The site on this Flavobacteriaceae DUF4174 domain-containing protein posed a mixed chemical problem: a tryptophan, a methionine, a proline and two leucines lay among charges of both signs. A binder had to cover the greasy side chains without stranding the charged ones. All structures and binding effects described here were computed, and none was measured.

Target sequence: MKFRTLIGFSILVLLTNLINAQDLSKHQWNNRVLLIITEDTGNTVFQNQINSLNNQDQALKERKLLVYQISPTHYKIGISEHHTWTVSQKLYRQFKTEKTSFVVLLIGLDGSVKQKQDHILNPKTLFNIIDGMPMRLSEIRGNK

Starting design: SEILKEFIILYEELKELNPIDAEVFLEFFEFFLKRGEEKDFDKILKFFEDLDPEIREKIRIFFKKLYEFKKKIQN

Folding the sequences together gives this model.
């Protein structure tokens, strides 16, 4: 009786800790997602992060990596000026949990956060992080 | 629990064959505990499509048991 109750409670607690990534569920198993989150799109760190990803299209595509730019009131998918901003507060509220001016999150194929930091994640480090992931290694092994 | 014992046995078997497959299996186990559903089975098995069919069948059976265990707890 007590042993089964404790196991059931422990599993329930584990399930409740996973709410944060579901808004991006359409990308699960299809794409990794880089969230670049700023209080203000004029922020120099934010702009430097976006500029660092210019001319990385092939490396991003090979890793199935989508880039989201997120402000308090808008988001954009992609880094090109031709992509349009969408009005939404939801992603910022969901993923900007600290009071820093800038944060970047890397979300894996399984929808979980794999990396979070409040300073620029340079592309070499970003790609090395992804290339060390078990599912990425499996892709490389199988040429998938 | 019985599910954890079965996980460890299969994880160690995969690790002896290929550590990458063991770590992928661990990631799917953690995912499935958190929010996996029956619709995810095909995606999980696709990652293991190149494994020995006997091992792949053990993985299928394990996740089926895990799903049934989760259903019992949620009902």
């Amino acid at each position: 009786m007590k042993f089964r109750t404790l196991i059931g409670f422990s599993i329930l607690v584990l399930l409740t800790n996973l709410i944060n990534a579901q808004d991006l569920s359409k990308h699960q198993w299809n794409n990794r997602v880089l969230l670049i989150i700023t209080e203000d799109t004029g922020n120099t760190v934010f702009q430097n992060q976006i500029n660092s990803l210019n001319n990385q299209d092939q490396a991003l595509k090979e890793r199935k990596l989508l880039v989201y730019q997120i402000s308090p009131t808008h988001y954009k998918i992609g880094i090109s000026e031709h992509h349009t901003w969408t009005v939404s507060q939801k992603l910022y509220r969901q993923f900007k949990t600290e009071k820093t001016s800038f944060v970047v999150l890397l979300i894996g194929l399984d929808g979980s956060v794999k990396q979070k930091q409040d300073h620029i994640l340079n592309p070499k480090t970003l790609f090395n992080i992804i290339d060390g992931m078990p599912m990425r290694l499996s892709e490389i092994r199988g040429n998938k | 629990s019985e599910i954890l014992k079965e996980f460890i046995i299969l994880y160690e078997e995969l690790k002896e064959l290929n550590p990458i497959d063991a770590e992928v299996f661990l990631e799917f186990f953690e995912f499935f505990l958190k929010r996996g559903e029956e619709k995810d089975f095909d995606k999980i098995l696709k990652f293991f499509e190149d494994l020995d069919p006997e091992i792949r069948e053990k993985i299928r059976i394990f996740f089926k048991k895990l799903y049934e265990f989760k259903k019992k707890i949620q009902n």

The 75-residue minibinder met the target mainly through its second and third helices. Each step mutated the parent, meaning the best design so far, and was judged against it.

The first step made I44V in helix 3 and F62Y in helix 4, where neither residue had a steady target contact. The modelled interface improved, and both mutations were kept. The new residues made no steady contact either, but the pose shifted: binder F47 reached target L109, while K34 and R35 lost their packing on target L18 and G111. The effect was presumably indirect.

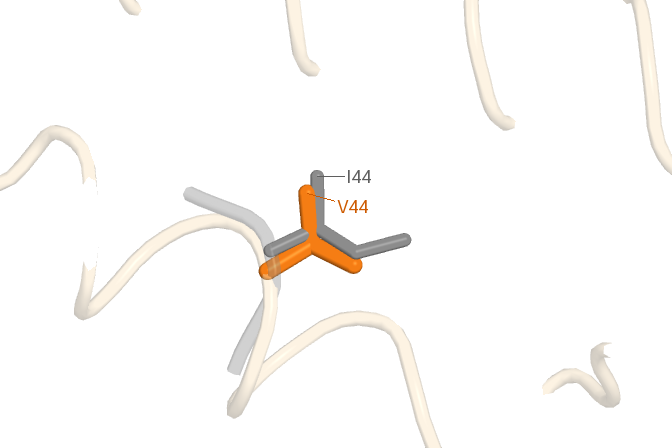
I44V, with the old side chain gray and the new one orange; target residues, blue in these close-ups, are too distant to be drawn here. Dashes in these pictures mark polar contacts in a single prediction; only those that persist from model to model count as bonds in the text.

Next came E27R and F31Y in helix 2, with E49K at a loop position that lacked a steady contact. E27 had paired with target K114, near the like-charged D110, and rested on P134 and M135; F31 had lain against target Q28 and W29. Computed binding went down. Y31 added a hydrogen bond to Q28, while R27 paired with D110 but faced K114 and left P134. Reversing the charge probably just traded one repulsion for another.

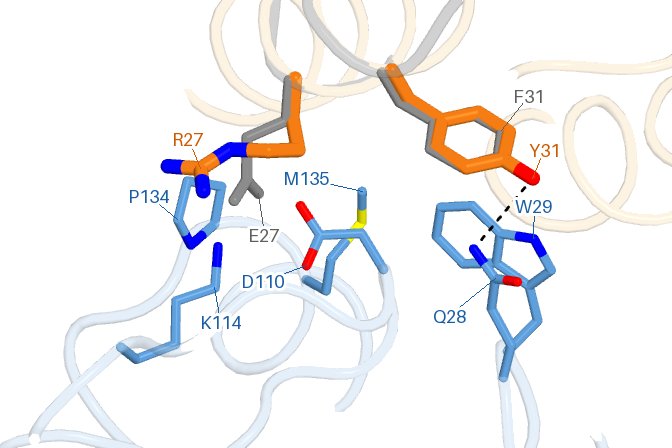
E27R and F31Y with target Q28, W29, D110, K114, P134 and M135.

E23D, E27D and F31V shortened three helix 2 side chains, including E23, which sat on target P134. The variant scored below the parent. In a shifted pose both aspartates touched P134, but D27 lost target K114 and M135, and V31 exchanged target Q28 for D110. Lost reach was a plausible cause.

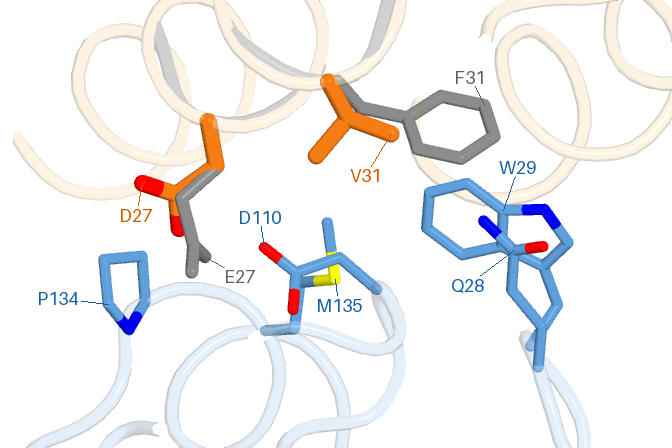
E27D and F31V with target Q28, W29, D110, P134 and M135, the old binder laid onto the new pose.

I20E altered a helix 2 residue lying on target L137 and S138, and K43S a helix 3 residue on target W29. The modelled interface deteriorated sharply. E20 kept L137 and gained a salt bridge to target R141, and S43 still touched W29. The new ion pair apparently could not repay the loss of nonpolar surface.

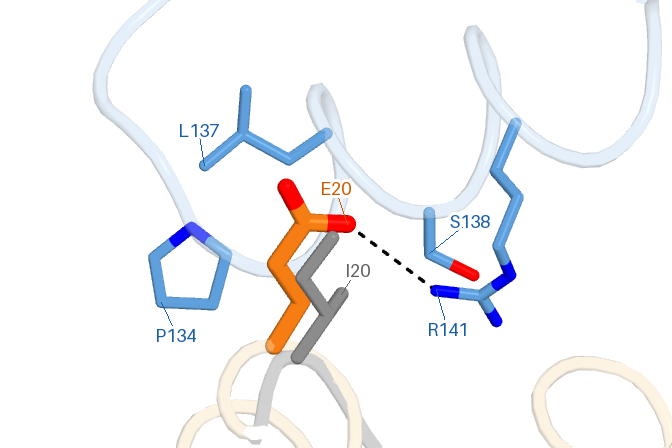
I20E with target P134, L137, S138 and R141.

The following step combined D21E, F31Y and D50F. In helix 2, D21 had formed a salt bridge with target R141 and F31 had covered Q28 and W29; loop residue D50 had no steady partner. This design was predicted to bind far worse. Y31 hydrogen-bonded to target Q28 and F50 touched G142, but E21 bonded to S138 in place of R141. That broken salt bridge was the likeliest cost.

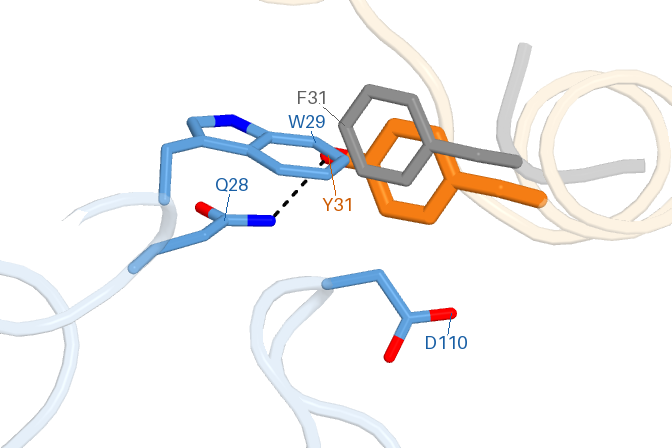
F31Y with target Q28, W29 and D110.

E23V changed a contact with target P134, and R35H replaced the helix 2 arginine that hydrogen-bonded to the target D110 backbone. Computed binding fell. V23 stayed on P134, but the pose moved, H35 lay against target L18, and binder V24 came off target M135. Histidine may have been too short to hold the backbone bond.

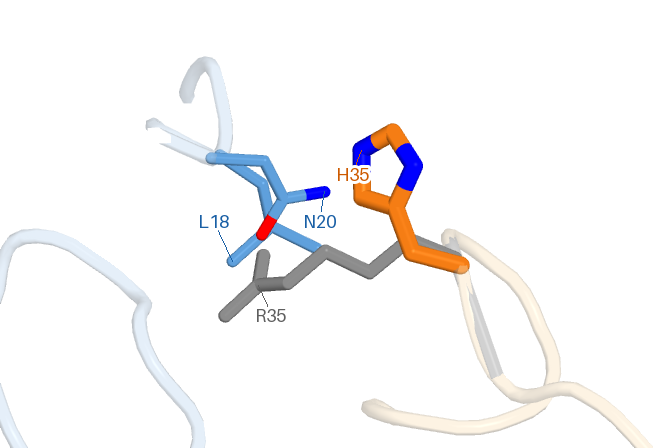
R35H with target L18 and N20, the old binder laid onto the new pose.

I20K and R35A replaced the isoleucine on target L137 and S138 and the arginine bonded to D110. The result scored far below the parent. No reliable pose emerged, so contacts could not be read, though a charge on a nonpolar patch and a missing hydrogen bond were both reasonable suspects.

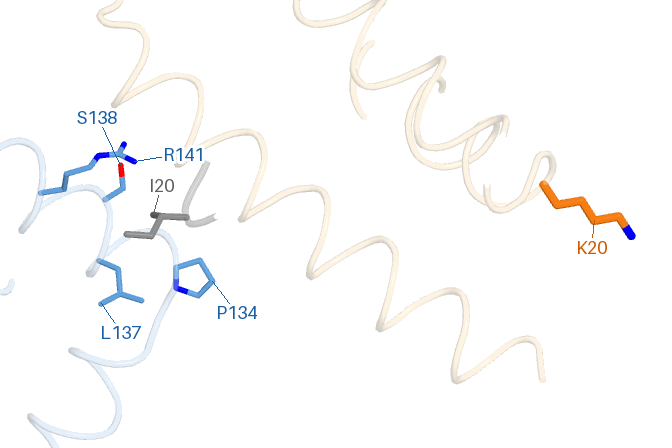
I20K with target P134, L137, S138 and R141, the variant laid onto the earlier design's pose.

D21S, R35K and K43R changed partners of target R141, D110 and W29, respectively. Computed binding dropped steeply. K35 bonded to the target backbone at D110 and G111, and R43 kept W29 while bonding to target N30. However, S21 held nothing steadily and binder V24 left target M135. As with D21E, losing the R141 salt bridge probably mattered.

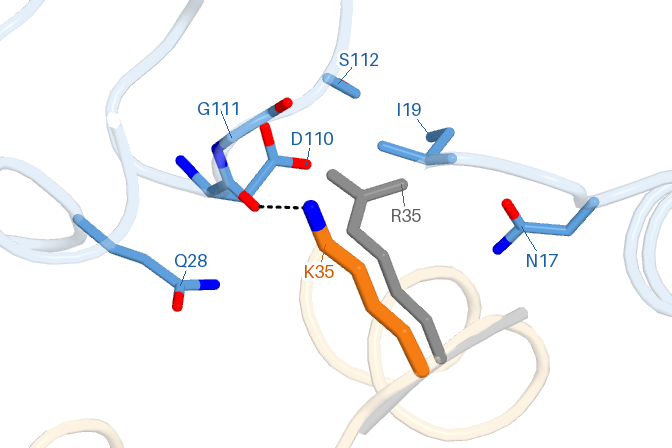
R35K with target N17, I19, Q28, D110, G111 and S112, the old binder laid onto the new pose.

V24Y, E27F and R35F put aromatic rings along helix 2. V24 and E27 had shared target P134 and M135, while E27 and R35 supplied the polar links to K114 and D110. The variant was predicted to bind much worse and could not be placed with confidence. Crowding or the missing polar links might have been responsible.

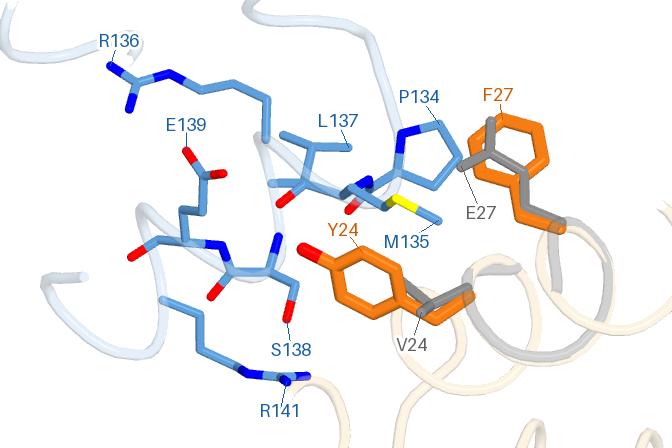
E27F and V24Y with target P134 through E139 and R141, the variant laid onto the earlier design's pose.

E23F and E27Q neutralized two glutamates on target P134, the latter also paired with K114. The modelled interface deteriorated. F23 extended to target L137 and Q27 hydrogen-bonded to D110, but the K114 salt bridge disappeared and binder V24 lost target M135. Those losses seemingly outweighed relief of the repulsion with D110.

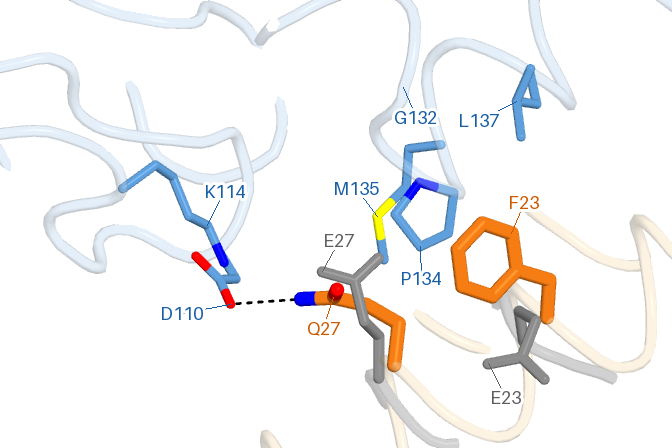
E27Q and E23F with target D110, K114, G132, P134, M135 and L137.

N18R, I20L and F31M followed. Binder N18, in the loop before helix 2, had hydrogen-bonded to target R141; I20 had covered L137 and S138, and F31 had covered Q28 and W29. The design scored far below the parent, with no dependable pose. Setting one arginine beside another was a possible cause, inseparable here from the two nonpolar swaps.

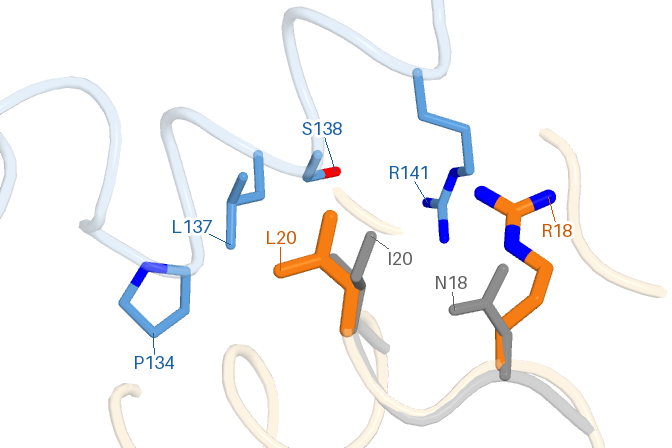
I20L and N18R with target P134, L137, S138 and R141, the variant laid onto the earlier design's pose.

N18D alone changed that same hydrogen-bond partner of target R141. Computed binding went up, and this became the parent. The hydrogen bond turned into a salt bridge, so the gain most likely came from adding a complementary charge with almost no change in shape.

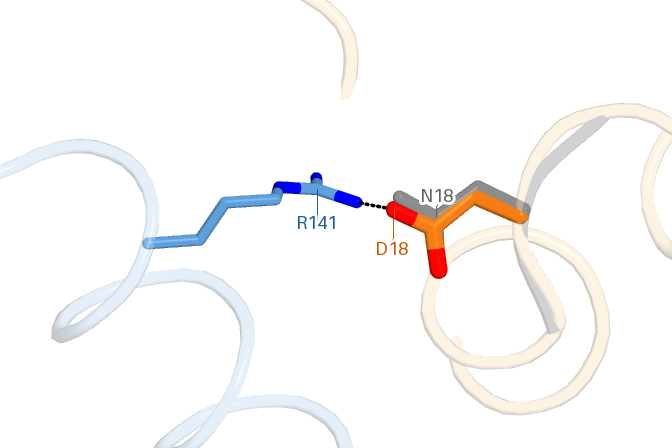
N18D with target R141, the old binder laid onto the new pose.

D18N reverted the aspartate paired with target R141, alongside R56K at a helix 4 position without steady contact. The pair was predicted to bind worse. N18 only grazed R141 and K56 found no steady partner, again suggesting that the negative charge counted.

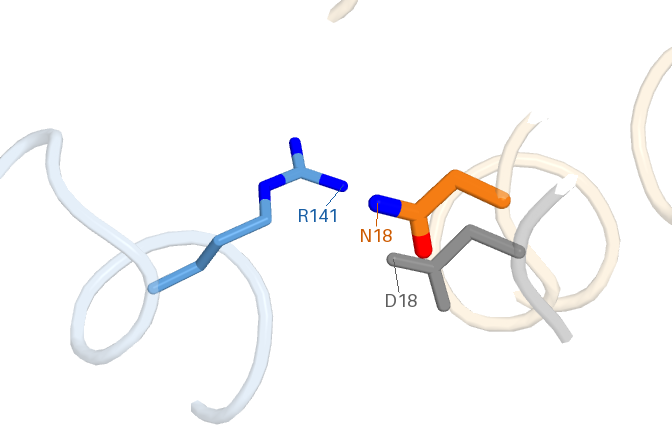
D18N with target R141.

F28K replaced a helix 2 ring lying on target W29 and M135, while I61E changed a helix 4 residue with no steady target contact. The modelled interface deteriorated greatly. The pose shifted, bringing binder V44 onto W29, and K28 kept W29 but lost M135. Lysine probably suited this greasy spot poorly, although E61 could also have unsettled the binder's fold.

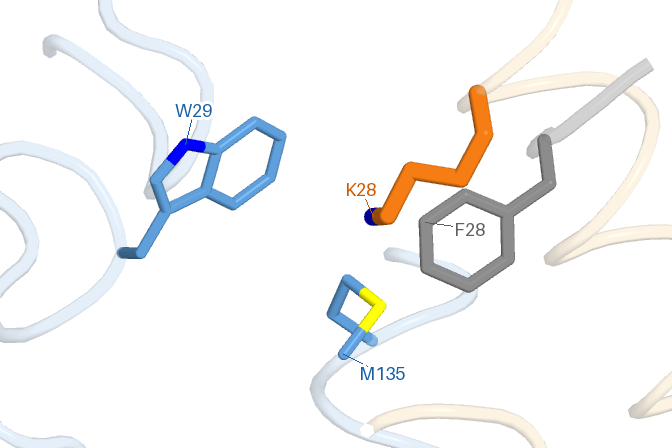
F28K with target W29 and M135.

L26K, F28L and K34T all fell in helix 2. L26 had no steady partner, F28 lay on target W29 and M135, and K34 just brushed target L14. This variant scored above the parent, and all three mutations were carried forward. L28 held both W29 and M135, and binder V44 joined it on W29, while K26 and T34 made no steady contact. A smaller, still nonpolar residue may have allowed closer packing, but its contribution was not isolated.

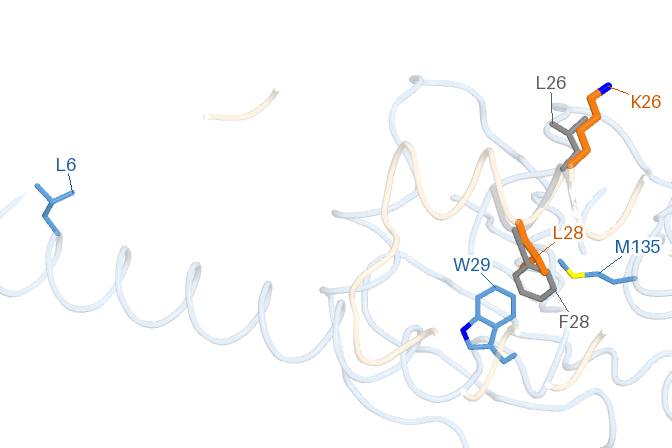
F28L and L26K with target L6, W29 and M135.

F31V was then made by itself, at a ring now resting only on target W29. Computed binding went down. V31 touched W29 and target D110, and binder T34 reached target L14. Binder R35 exchanged a salt bridge it had by now formed with D110 for a hydrogen bond to target S112, and V44 left W29. The ring seemed to support its neighbours' contacts.

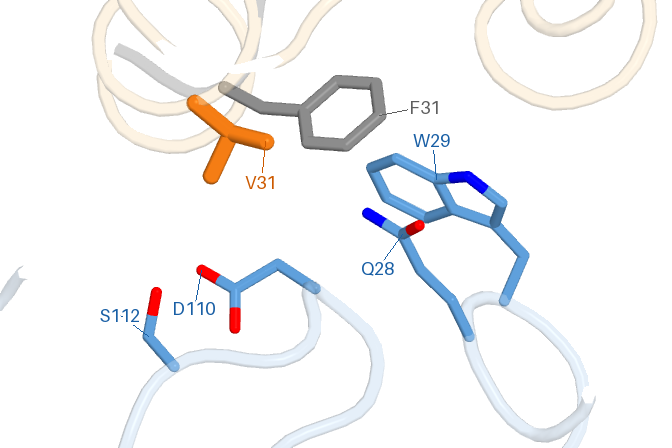
F31V with target Q28, W29, D110 and S112, the old binder laid onto the new pose.

E23W enlarged a residue on target P134, and F47L shrank the helix 3 ring spanning target W29, L109 and M135. The design was predicted to bind far worse. W23 added target L137, and binder D40 and K43 gained hydrogen bonds to target W29 and N30, but L47 retained only M135. Leucine was probably too small to bridge the patch.

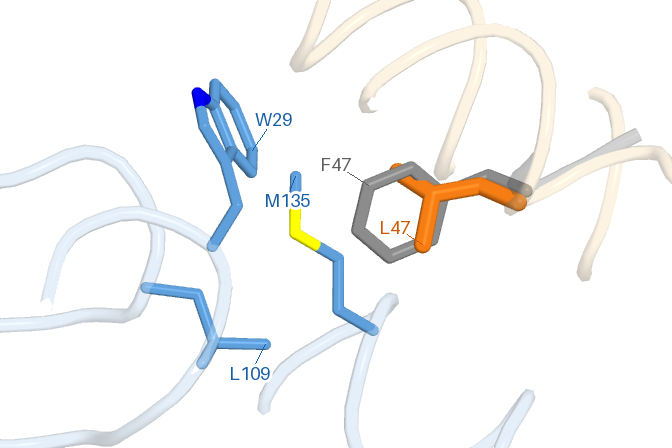
F47L with target W29, L109 and M135.

D18Q, F31V and F47R altered the salt bridge to target R141 and both phenylalanines on W29. Computed binding fell a long way, and the model gave no trustworthy pose. Removing a charge partner and both rings together presumably left too little to locate the binder.

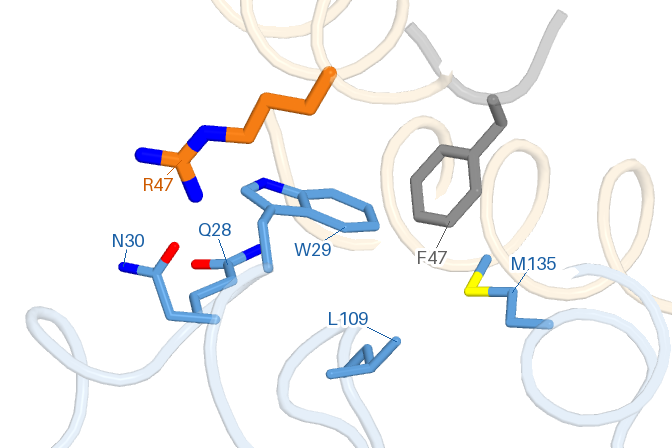
F47R with target Q28, W29, N30, L109 and M135, the variant laid onto the earlier design's pose.

The best design overall carried N18D, L26K, F28L, K34T, I44V and F62Y. It was predicted to bind far better than the start, with a confidently modelled interface.

Final design: SEILKEFIILYEELKELDPIDAEVFKELFEFFLTRGEEKDFDKVLKFFEDLDPEIREKIRIYFKKLYEFKKKIQN

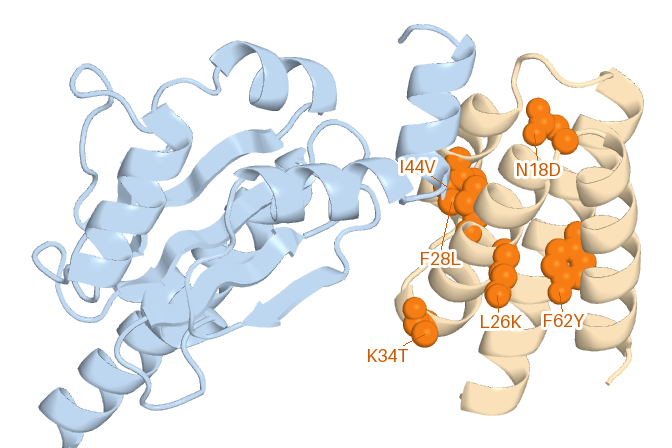
The final complex, with the target pale blue, the binder pale orange and side chains that differ from the start as orange spheres.

The predictions favored a nonpolar centre over target W29, L109, P134 and M135, built from binder V24, L28, V44 and phenylalanines at 31 and 47, with K43 alongside W29 and I20 on target L137. Around it they favored matched charges: aspartates at 18 and 21 for target R141, E27 for K114, R35 for D110 and, more tentatively, E49 for K144. They disfavored designs with a charge at 20, 28 or 47, a smaller residue at 31 or 47, or an aromatic replacing E23 on target P134, and new hydrogen bonds did not rescue designs that gave up these salt bridges. Only the preferences for D18 over asparagine and F31 over valine rested on single mutations; the rest were inferred from combinations and contacts.